# Swapping side chains on a minibinder for HisH

The starting design is a 63-residue minibinder whose two helices lie across surface loops of bacterial HisH, a subunit of imidazole glycerol phosphate synthase.

Target sequence: MKRPDELILIDTGVANTASIMGALARAGVRRVSASNDPERVARAERVVLPGVGAFAAAMERLERDGLDQALRERVLADRPLLAVCLGLQLLGTASLESPRARGLGIVDLVARPLAADSGRLPRPQQGWNRVDADTRCRLLGSGWAAFANGYGFTERPTGFGVATSDYGGRFVAGLERGALVACQFHPELSGEYGAELLRRFVAVRSTVLSSVPSAPAALAVGGGR

Starting binder: HWTRRQLERIRKTLQEMEPYLKKQEAELDPDDPENSRQLAKQWKELLSFKKDFEEIWEEFLAQ

Co-folded model of the target and the binder:
């Protein structure tokens, strides 16, 4: 009876967003709007951080518009955020792709080149790969997803539910904690598997206000559902 | 600006790449020249990042 349907897709000025906007609409979002306005991002019920382009250029654009702070505050308040492809890597500390650029620092990991069996497999990965979600995941499932990445996280972060894939070495296919979910794959290109992830993200509810004190027992690690 | 913990995290990631590349080099298939070429590319990438990281580390210490 009082569900805001608006979702803000962060507009960094370089993404072709039509495919993910269409997928979000099919997942049940009544209104998907692209924006780089940090106040709209702060007010939005749901936010999607898409990933295109180089790590440093993406971080520079986020910082220029104050979106880096808005995203950090959203995650701290446990409000819905989905990060996609490069967007997952932007959550980290840094990337070897652009070592002078600092990430959002939400996940204590550094993106690196996929091992790819040191040349036995093409880099970047382009195609379908198996995703295995651990039992702590309630948004990420196991299945097949479409990947297009040469960099990724190869360590498991503490305090997250993690989904993994293998491309000549294990890497993080996705991670989640509370209302934050991120994936290295493109859910908008991943058939029913991707559509299900998007439907689950759209169903994540934000409270009217955060009545949650910092770290209450009801939001215990691994059990916050 | 960087914190020491962040730079130590980057350093650890960098240090983990070299033993992996040495192992892959020892396992090269002599009948697969694409494997050899891609491994050489990965060595060049690693060396480039090590050089950049040393500069970043020196700048941090000079603060």
């Amino acid at each position: 009876m009082k569900r805001p349907d608006e979702l803000i897709l962060i507009d960094t000025g370089v993404a072709n967003t039509a495919s993910i906007m269409g997928a979000l609409a099919r997942a049940g979002v009544r209104r998907v709007s692209a924006s780089n306005d940090p106040e709209r991002v702060a007010r939005a019920e749901r936010v999607v951080l898409p990933g295109v382009g180089a790590f440093a250029a993406a971080m520079e654009r986020l910082e220029r518009d104050g979106l880096d702070q808005a995203l950090r505050e959203r995650v701290l308040a446990d409000r819905p955020l989905l990060a996609v492809c490069l967007g997952l890597q932007l959550l980290g500390t840094a990337s070897l792709e652009s070592p002078r650029a600092r990430g959002l620092g939400i996940v204590d990991l550094v993106a690196r080149p996929l091992a790819a069996d040191s040349g036995r497999l093409p880099r970047p990965q382009q195609g379908w790969n198996r995703v295995d979600a651990d039992t702590r995941c309630r948004l990420l499932g196991s299945g097949w997803a479409a990947f297009a990445n040469g960099y990724g996280f190869t360590e498991r972060p503490t305090g997250f539910g993690v989904a993994t894939s293998d491309y000549g070495g294990r890497f993080v296919a996705g991670l989640e904690r509370g209302a934050l979910v991120a994936c290295q794959f493109h859910p908008e290109l991943s058939g029913e598997y991707g559509a299900e992830l998007l439907r689950r993200f759209v169903a994540v509810r934000s409270t009217v206000l955060s009545s949650v004190p910092s770290a209450p027992a009801a939001l215990a690690v691994g059990g916050g559902r | 600006h960087w914190t020491r913990r962040q730079l130590e995290r980057i350093r650890k990631t960098l240090q983990e790449m070299e033993p992996y590349l040495k192992k892959q080099e020892a396992e090269l298939d002599p009948d697969d020249p694409e494997n050899s070429r891609q491994l050489a590319k990965q060595w060049k990438e690693l060396l480039s990042f090590k050089k950049d990281f040393e500069e970043i580390w020196e700048e941090f210490l000079a603060q």

The binder's N-terminus sits by the target's Arg102, its first helix runs past the target's Asp108, Val110 and Arg112, and its second covers the target's Leu96, Pro99 and Arg100. All structures and outcomes here are computed predictions, untested at the bench. Each mutant is built from, and compared with, the best design so far, the incumbent.

## Lys12→Met and Leu39→Ile

The binder's Lys12 only grazes the target's Glu155, as Leu39 does its Ser118. Is a mutant with methionine and isoleucine here a weaker or stronger partner for HisH?

Apparently neither, by prediction, so the starting design stays. Neither new side chain keeps a lasting contact, which suggests these positions are peripheral.

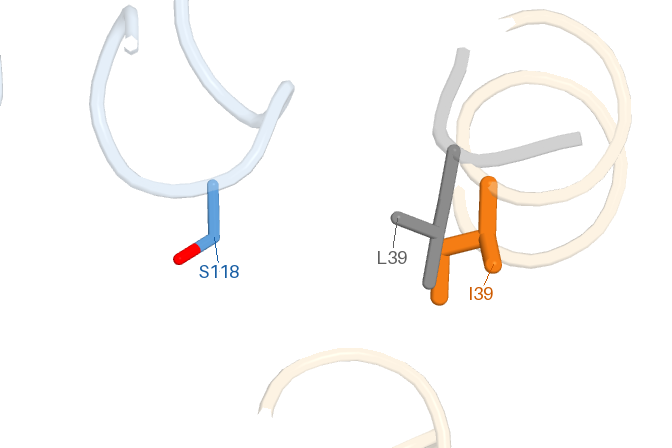
Leu39→Ile beside the target's Ser118, with the old side chain gray, the new one orange and the target blue. Here and below, any dashes link polar atoms that lie close in one sampled model; the text goes by what most predictions agree on, which may be fewer bonds.

## Gln6→Ala and Thr13→Ile

In the first helix, Gln6 rests against the target's Thr93, and Thr13 against its Val110 and Arg112. Would alanine and isoleucine make binding worse or better?

Worse, the prediction says, and the mutant cannot be placed reliably. Trimming one packed side chain while enlarging another may spoil the fit, though either swap could be responsible.

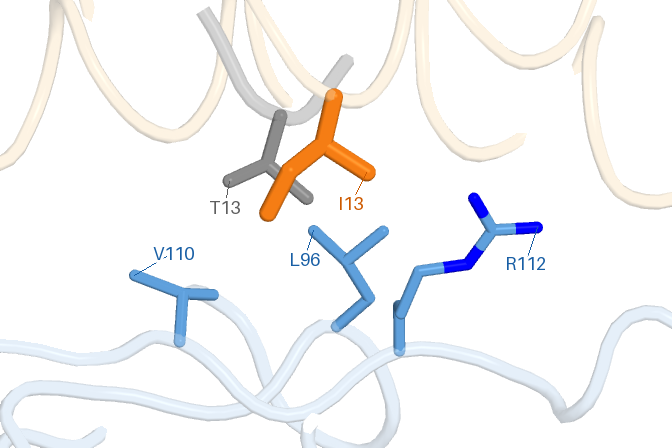
Thr13→Ile with the target's Leu96, Val110 and Arg112.

## His1→Trp and Gln42→Met

The binder's His1 hydrogen-bonds through its backbone to the target's Arg102, while Gln42 brushes the target's Ala115, Ser118, Gly119 and Arg123. Should this mutant bind worse than the incumbent?

Yes, it is expected to. Its position on HisH is uncertain, and the old contacts offer no clear explanation.

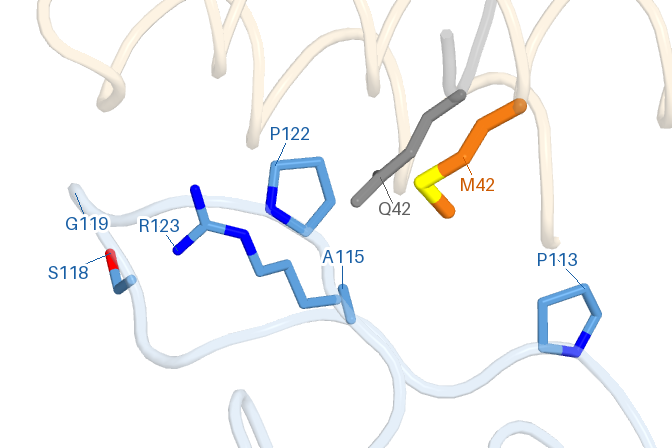
Gln42→Met near the target's Ala115, Ser118, Gly119 and Arg123.

## Trp2→Tyr and Ile10→Arg

The binder's Trp2 nestles among the target's Ala94, Arg100, Ala101 and Arg102, and Ile10 also leans on that alanine. Do tyrosine and arginine make a weaker or stronger partner?

Far weaker, as modelled, with no dependable docking. Putting a long, charged arginine where isoleucine packed is a plausible cause, but this mutant does not separate the swaps.

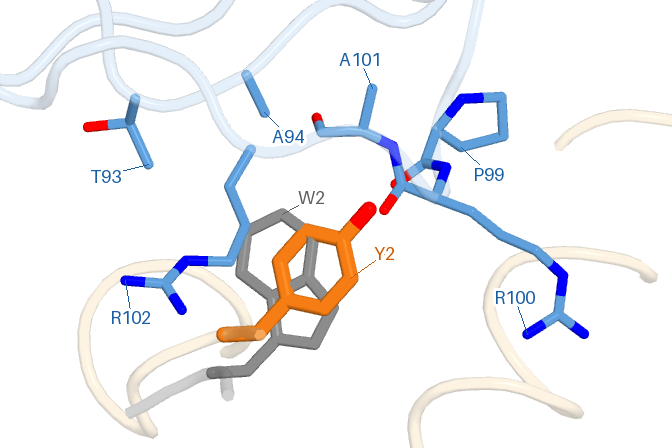
Trp2→Tyr, laid onto the incumbent's pose, with the target's Ala94 and Pro99 through Arg102.

## Arg9→Tyr and Asp52→Asn

The binder's Arg9 hydrogen-bonds to the backbone of the target's Asp108, lies against its Val110 and forms a salt bridge with its Glu155. Asp52 just reaches the target's Pro99. Would these swaps hurt binding or help it?

They are predicted to hurt badly, and no trustworthy arrangement emerges. Tyrosine cannot replace arginine's charge between acidic neighbours, which may account for much of the loss.

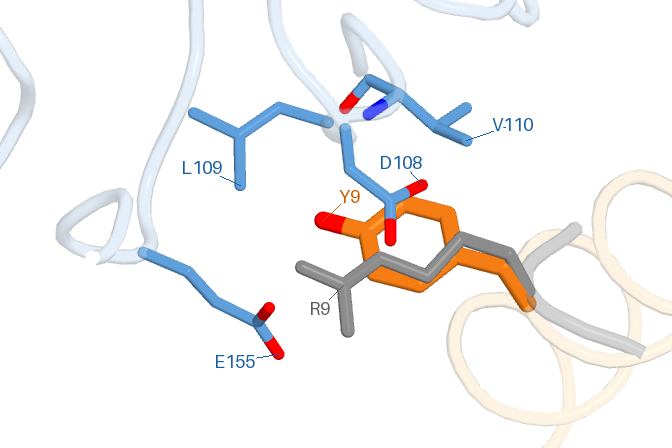
Arg9→Tyr, laid onto the incumbent's pose, with the target's Asp108, Val110 and Glu155.

## Arg5→Asn and Glu16→Tyr

The binder's Arg5 pairs with the target's Asp108, while Glu16 sits near the like charge of the target's Glu155. Should making both neutral leave a poorer binder?

Yes, computed binding is worse, and the placement is unclear. Losing the salt bridge may outweigh any relief from repulsion.

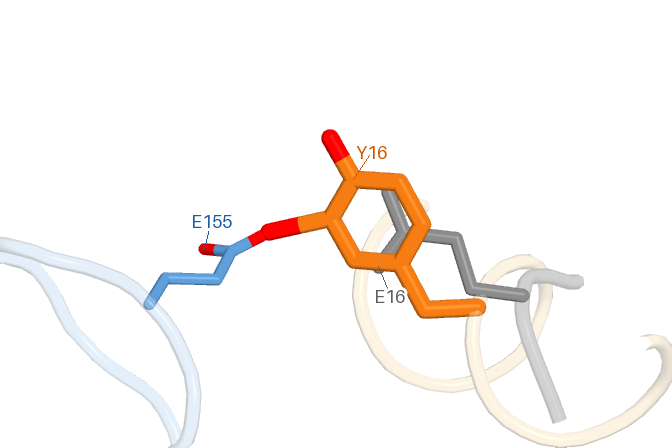
Glu16→Tyr beside the target's Glu155.

## Asn35→Gln and Glu59→Tyr

On the second helix, Asn35 hydrogen-bonds to the backbone of the target's Ser118, and Glu59 pairs with its Arg100. Is this mutant a weaker or stronger partner?

Weaker, it appears from the prediction, which settles on no convincing complex. Glutamine may be too long for the hydrogen bond, and tyrosine lacks the charge for the salt bridge.

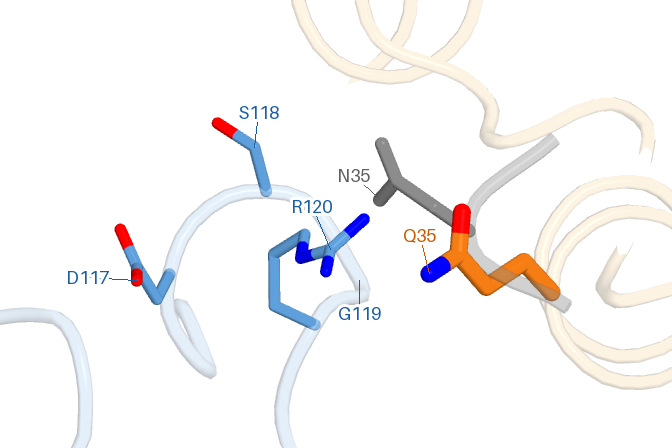
Asn35→Gln by the target's Asp117 through Arg120.

## Thr13→Gln and Phe49→Tyr

The binder's Thr13 touches the target's Val110 and Arg112, and Phe49 lies on the target's Leu96 and Pro99. Would glutamine and tyrosine bind worse or better?

Much worse, by prediction, with the binding geometry left in doubt. A hydroxyl may be unwelcome on that nonpolar patch, or position 13 may lack room, which would also fit the earlier isoleucine result.

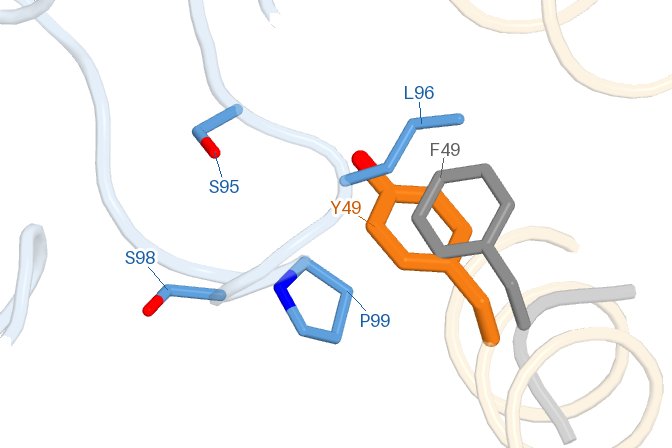
Phe49→Tyr with the target's Leu96 and Pro99.

## Trp2→Tyr and Glu16→Lys

The binder's Trp2 sits against the target's Ala94 and Arg100 through Arg102, and Glu16 faces the target's Glu155. Should tyrosine and lysine bind worse than the incumbent?

No, they are predicted to bind better, and this mutant becomes the incumbent. Tyr2 still touches Ala94 and Arg102 and adds hydrogen bonds to the target's backbone at Pro99 and Ala101. Lys16 turns a likely repulsion into a salt bridge with Glu155, and the binder's Arg9 gains one with the target's Asp108. Either swap may help. Since tyrosine is tolerated here, Ile10→Arg looks the likelier culprit earlier.

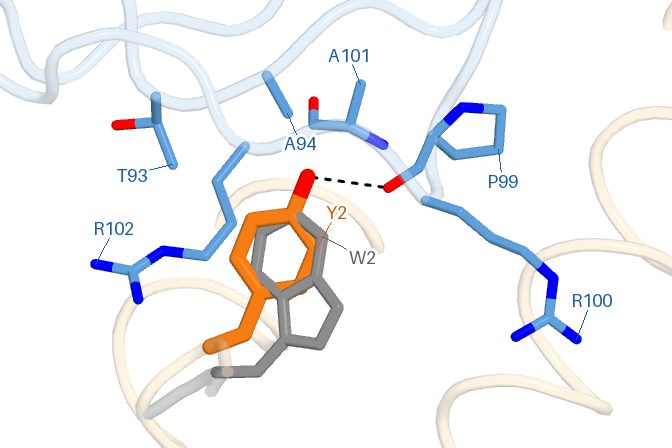
Trp2→Tyr among the target's Ala94, Pro99, Ala101 and Arg102.

## Tyr20→Glu and Gln38→Tyr

The binder's Tyr20 rests on the target's Ala115, and Gln38 on its Gly119. Do glutamate and tyrosine give a weaker or stronger partner?

Far stronger, as computed, and both swaps carry forward. Glu20 forms a salt bridge with the target's Arg112. Tyr38 lies against the target's Arg120 and Leu121, hydrogen-bonding to the latter's backbone. The binder's Leu28 now meets Gly119 and Arg120, and its Asp32 pairs with that arginine, although its Lys16, Met17 and Gln24 lose some packing. A fuller grip on this target loop, together with the new charge pairing, probably explains the gain.

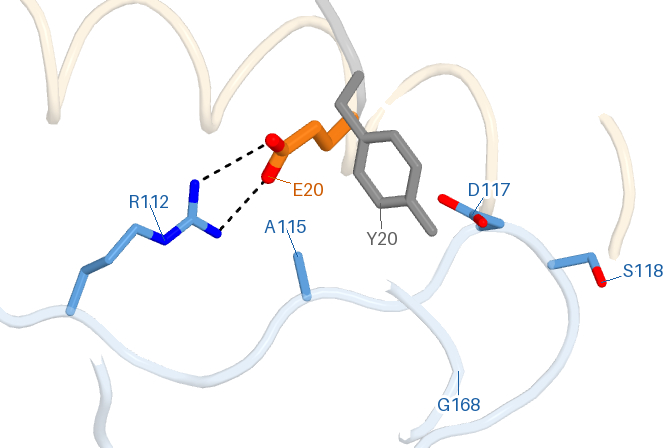
Tyr20→Glu with the target's Arg112, Ala115 and Asp117.

## His1→Gly, Met17→Leu and Asp52→Glu

The binder's His1 makes a backbone hydrogen bond to the target's Arg102, Met17 touches the target's Arg112 and Pro113, and Asp52 now rests on its Pro99. Would these swaps make binding worse or better?

Better, the prediction says, and all three join the incumbent. Gly1 keeps the hydrogen bond, which needs no side chain, and Glu52 stays on Pro99. Leu17 retains Arg112 and trades Pro113 for the target's Leu96. That may be a snugger hydrophobic fit, but no swap can be credited alone.

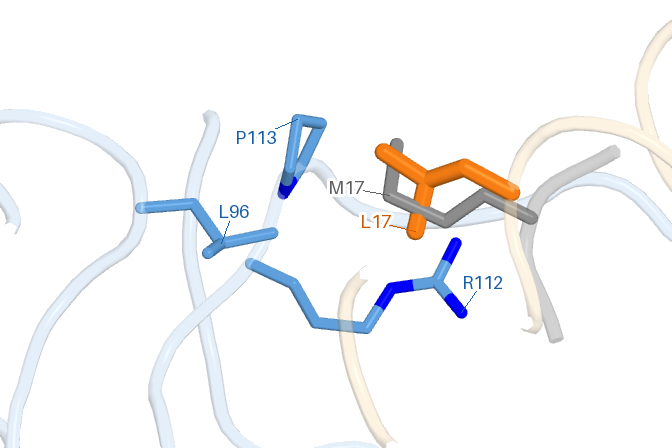
Met17→Leu with the target's Leu96, Arg112 and Pro113.

## Tyr2→Lys and Arg5→Leu

The binder's Tyr2 grips the target's loop around Ala101, and Arg5 pairs with the target's Asp108. Should lysine and leucine bind worse than the incumbent?

Yes, far worse in the model. Neither holds on to the target, and the binder shifts, parting its Leu28 from the target's Arg120 and its Glu55 from Arg100. The N-terminal contacts seem to help position the whole binder.

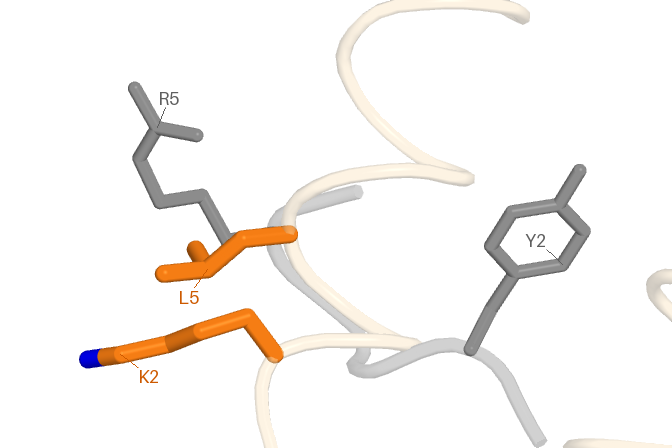
Tyr2→Lys and Arg5→Leu, with the incumbent laid onto the mutant's pose.

## Tyr2→Asp and Asn35→Trp

Besides its hydrogen bonds, the binder's Tyr2 presses on the target's Ala94 and Arg102, while Asn35 now hydrogen-bonds to the target's Arg120. Is this mutant a weaker or stronger partner?

Much weaker, by prediction, and without a credible docked structure. Aspartate probably cannot supply the ring's packing, even with arginines nearby, and tryptophan may crowd the Arg120 loop.

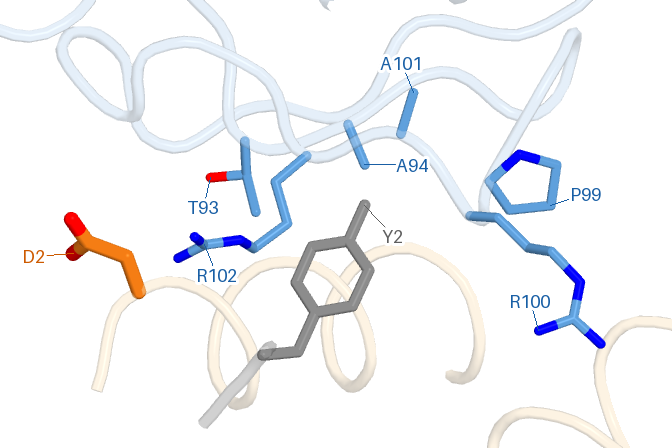
Tyr2→Asp, laid onto the incumbent's pose, with the target's Ala94, Arg100 and Arg102.

## Tyr2→Leu and Glu27→Ile

The binder's Tyr2 bonds to the target's backbone at Pro99 and Ala101, whereas Glu27 only skims the target's Asp117 through Gly119. Would two aliphatic side chains bind worse or better?

Far worse, as modelled. Leu2 touches the target's Arg100 and Arg102 without those hydrogen bonds, and Ile27 finds no stable partner. The binder's Ile10 and Gln24 gain contacts, but its Asp32 salt bridge and Tyr38 hydrogen bond disappear. Hydrophobicity alone may not suffice at position 2, though the other swap could also disturb the fit.

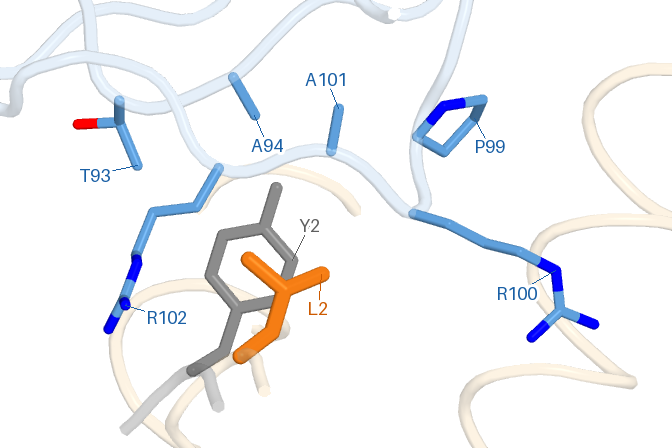
Tyr2→Leu with the target's Ala94 and Pro99 through Arg102.

## Lys16→Met, Leu28→Glu and Glu59→Tyr

The binder's Lys16 and Glu59 pair with the target's Glu155 and Arg100 respectively, and Leu28 lies against its Gly119 and Arg120. Should this mutant bind worse than the incumbent?

Yes, predicted binding falls sharply. Met16 still touches Glu155, but Glu28 and Tyr59 make no persistent contact. The binder moves and picks up contacts through Tyr2, Arg9 and Lys12, while its Gln24, Asp32 and Asn35 lose their bonds to the Arg120 loop. Lost charge pairs and lost leucine packing may both contribute.

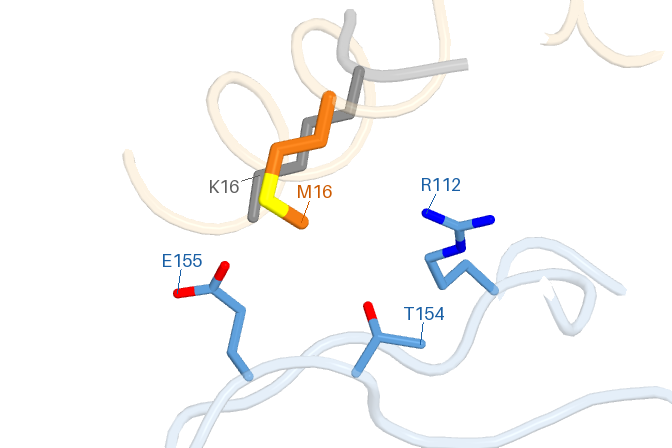
Lys16→Met with the target's Arg112, Thr154 and Glu155.

## What HisH wants from a binder

The best design carries His1→Gly, Trp2→Tyr, Glu16→Lys, Met17→Leu, Tyr20→Glu, Gln38→Tyr and Asp52→Glu. It is predicted to bind far better than the start, with a confidently modelled interface.

Final binder: GYTRRQLERIRKTLQKLEPELKKQEAELDPDDPENSRYLAKQWKELLSFKKEFEEIWEEFLAQ

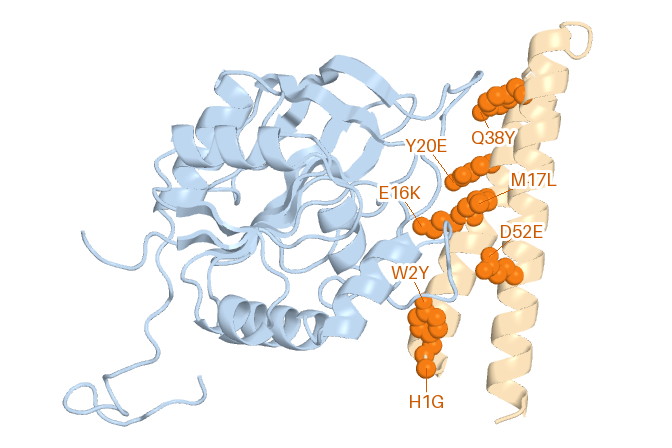
The final complex, with HisH pale blue, the binder pale orange and side chains that differ from the start as orange spheres.

The predictions favor matched charges. On the binder, Arg5, Arg9 and Lys16 face the acidic patch formed by the target's Asp108 and Glu155. Acidic binder residues answer the target's arginines: Glu20 for Arg112, Asp32 for Arg120, Glu45 for Arg123, and Glu55 and Glu59 for Arg100.

They also favor tyrosines at binder positions 2 and 38, which both pack against loops and hydrogen-bond to their exposed backbone. Nonpolar binder side chains complete the fit, with Ile10 on the target's Ala94, Leu14, Leu17 and Phe49 around its Leu96, and Leu28 against its Arg120 loop.

Because swaps always come in groups, the cautions are inferences. The predictions favor designs that avoid a non-aromatic residue at binder position 2, a charge at 10 or 28, extra bulk at 13 and a hydroxyl at 49, and that keep their salt bridges intact.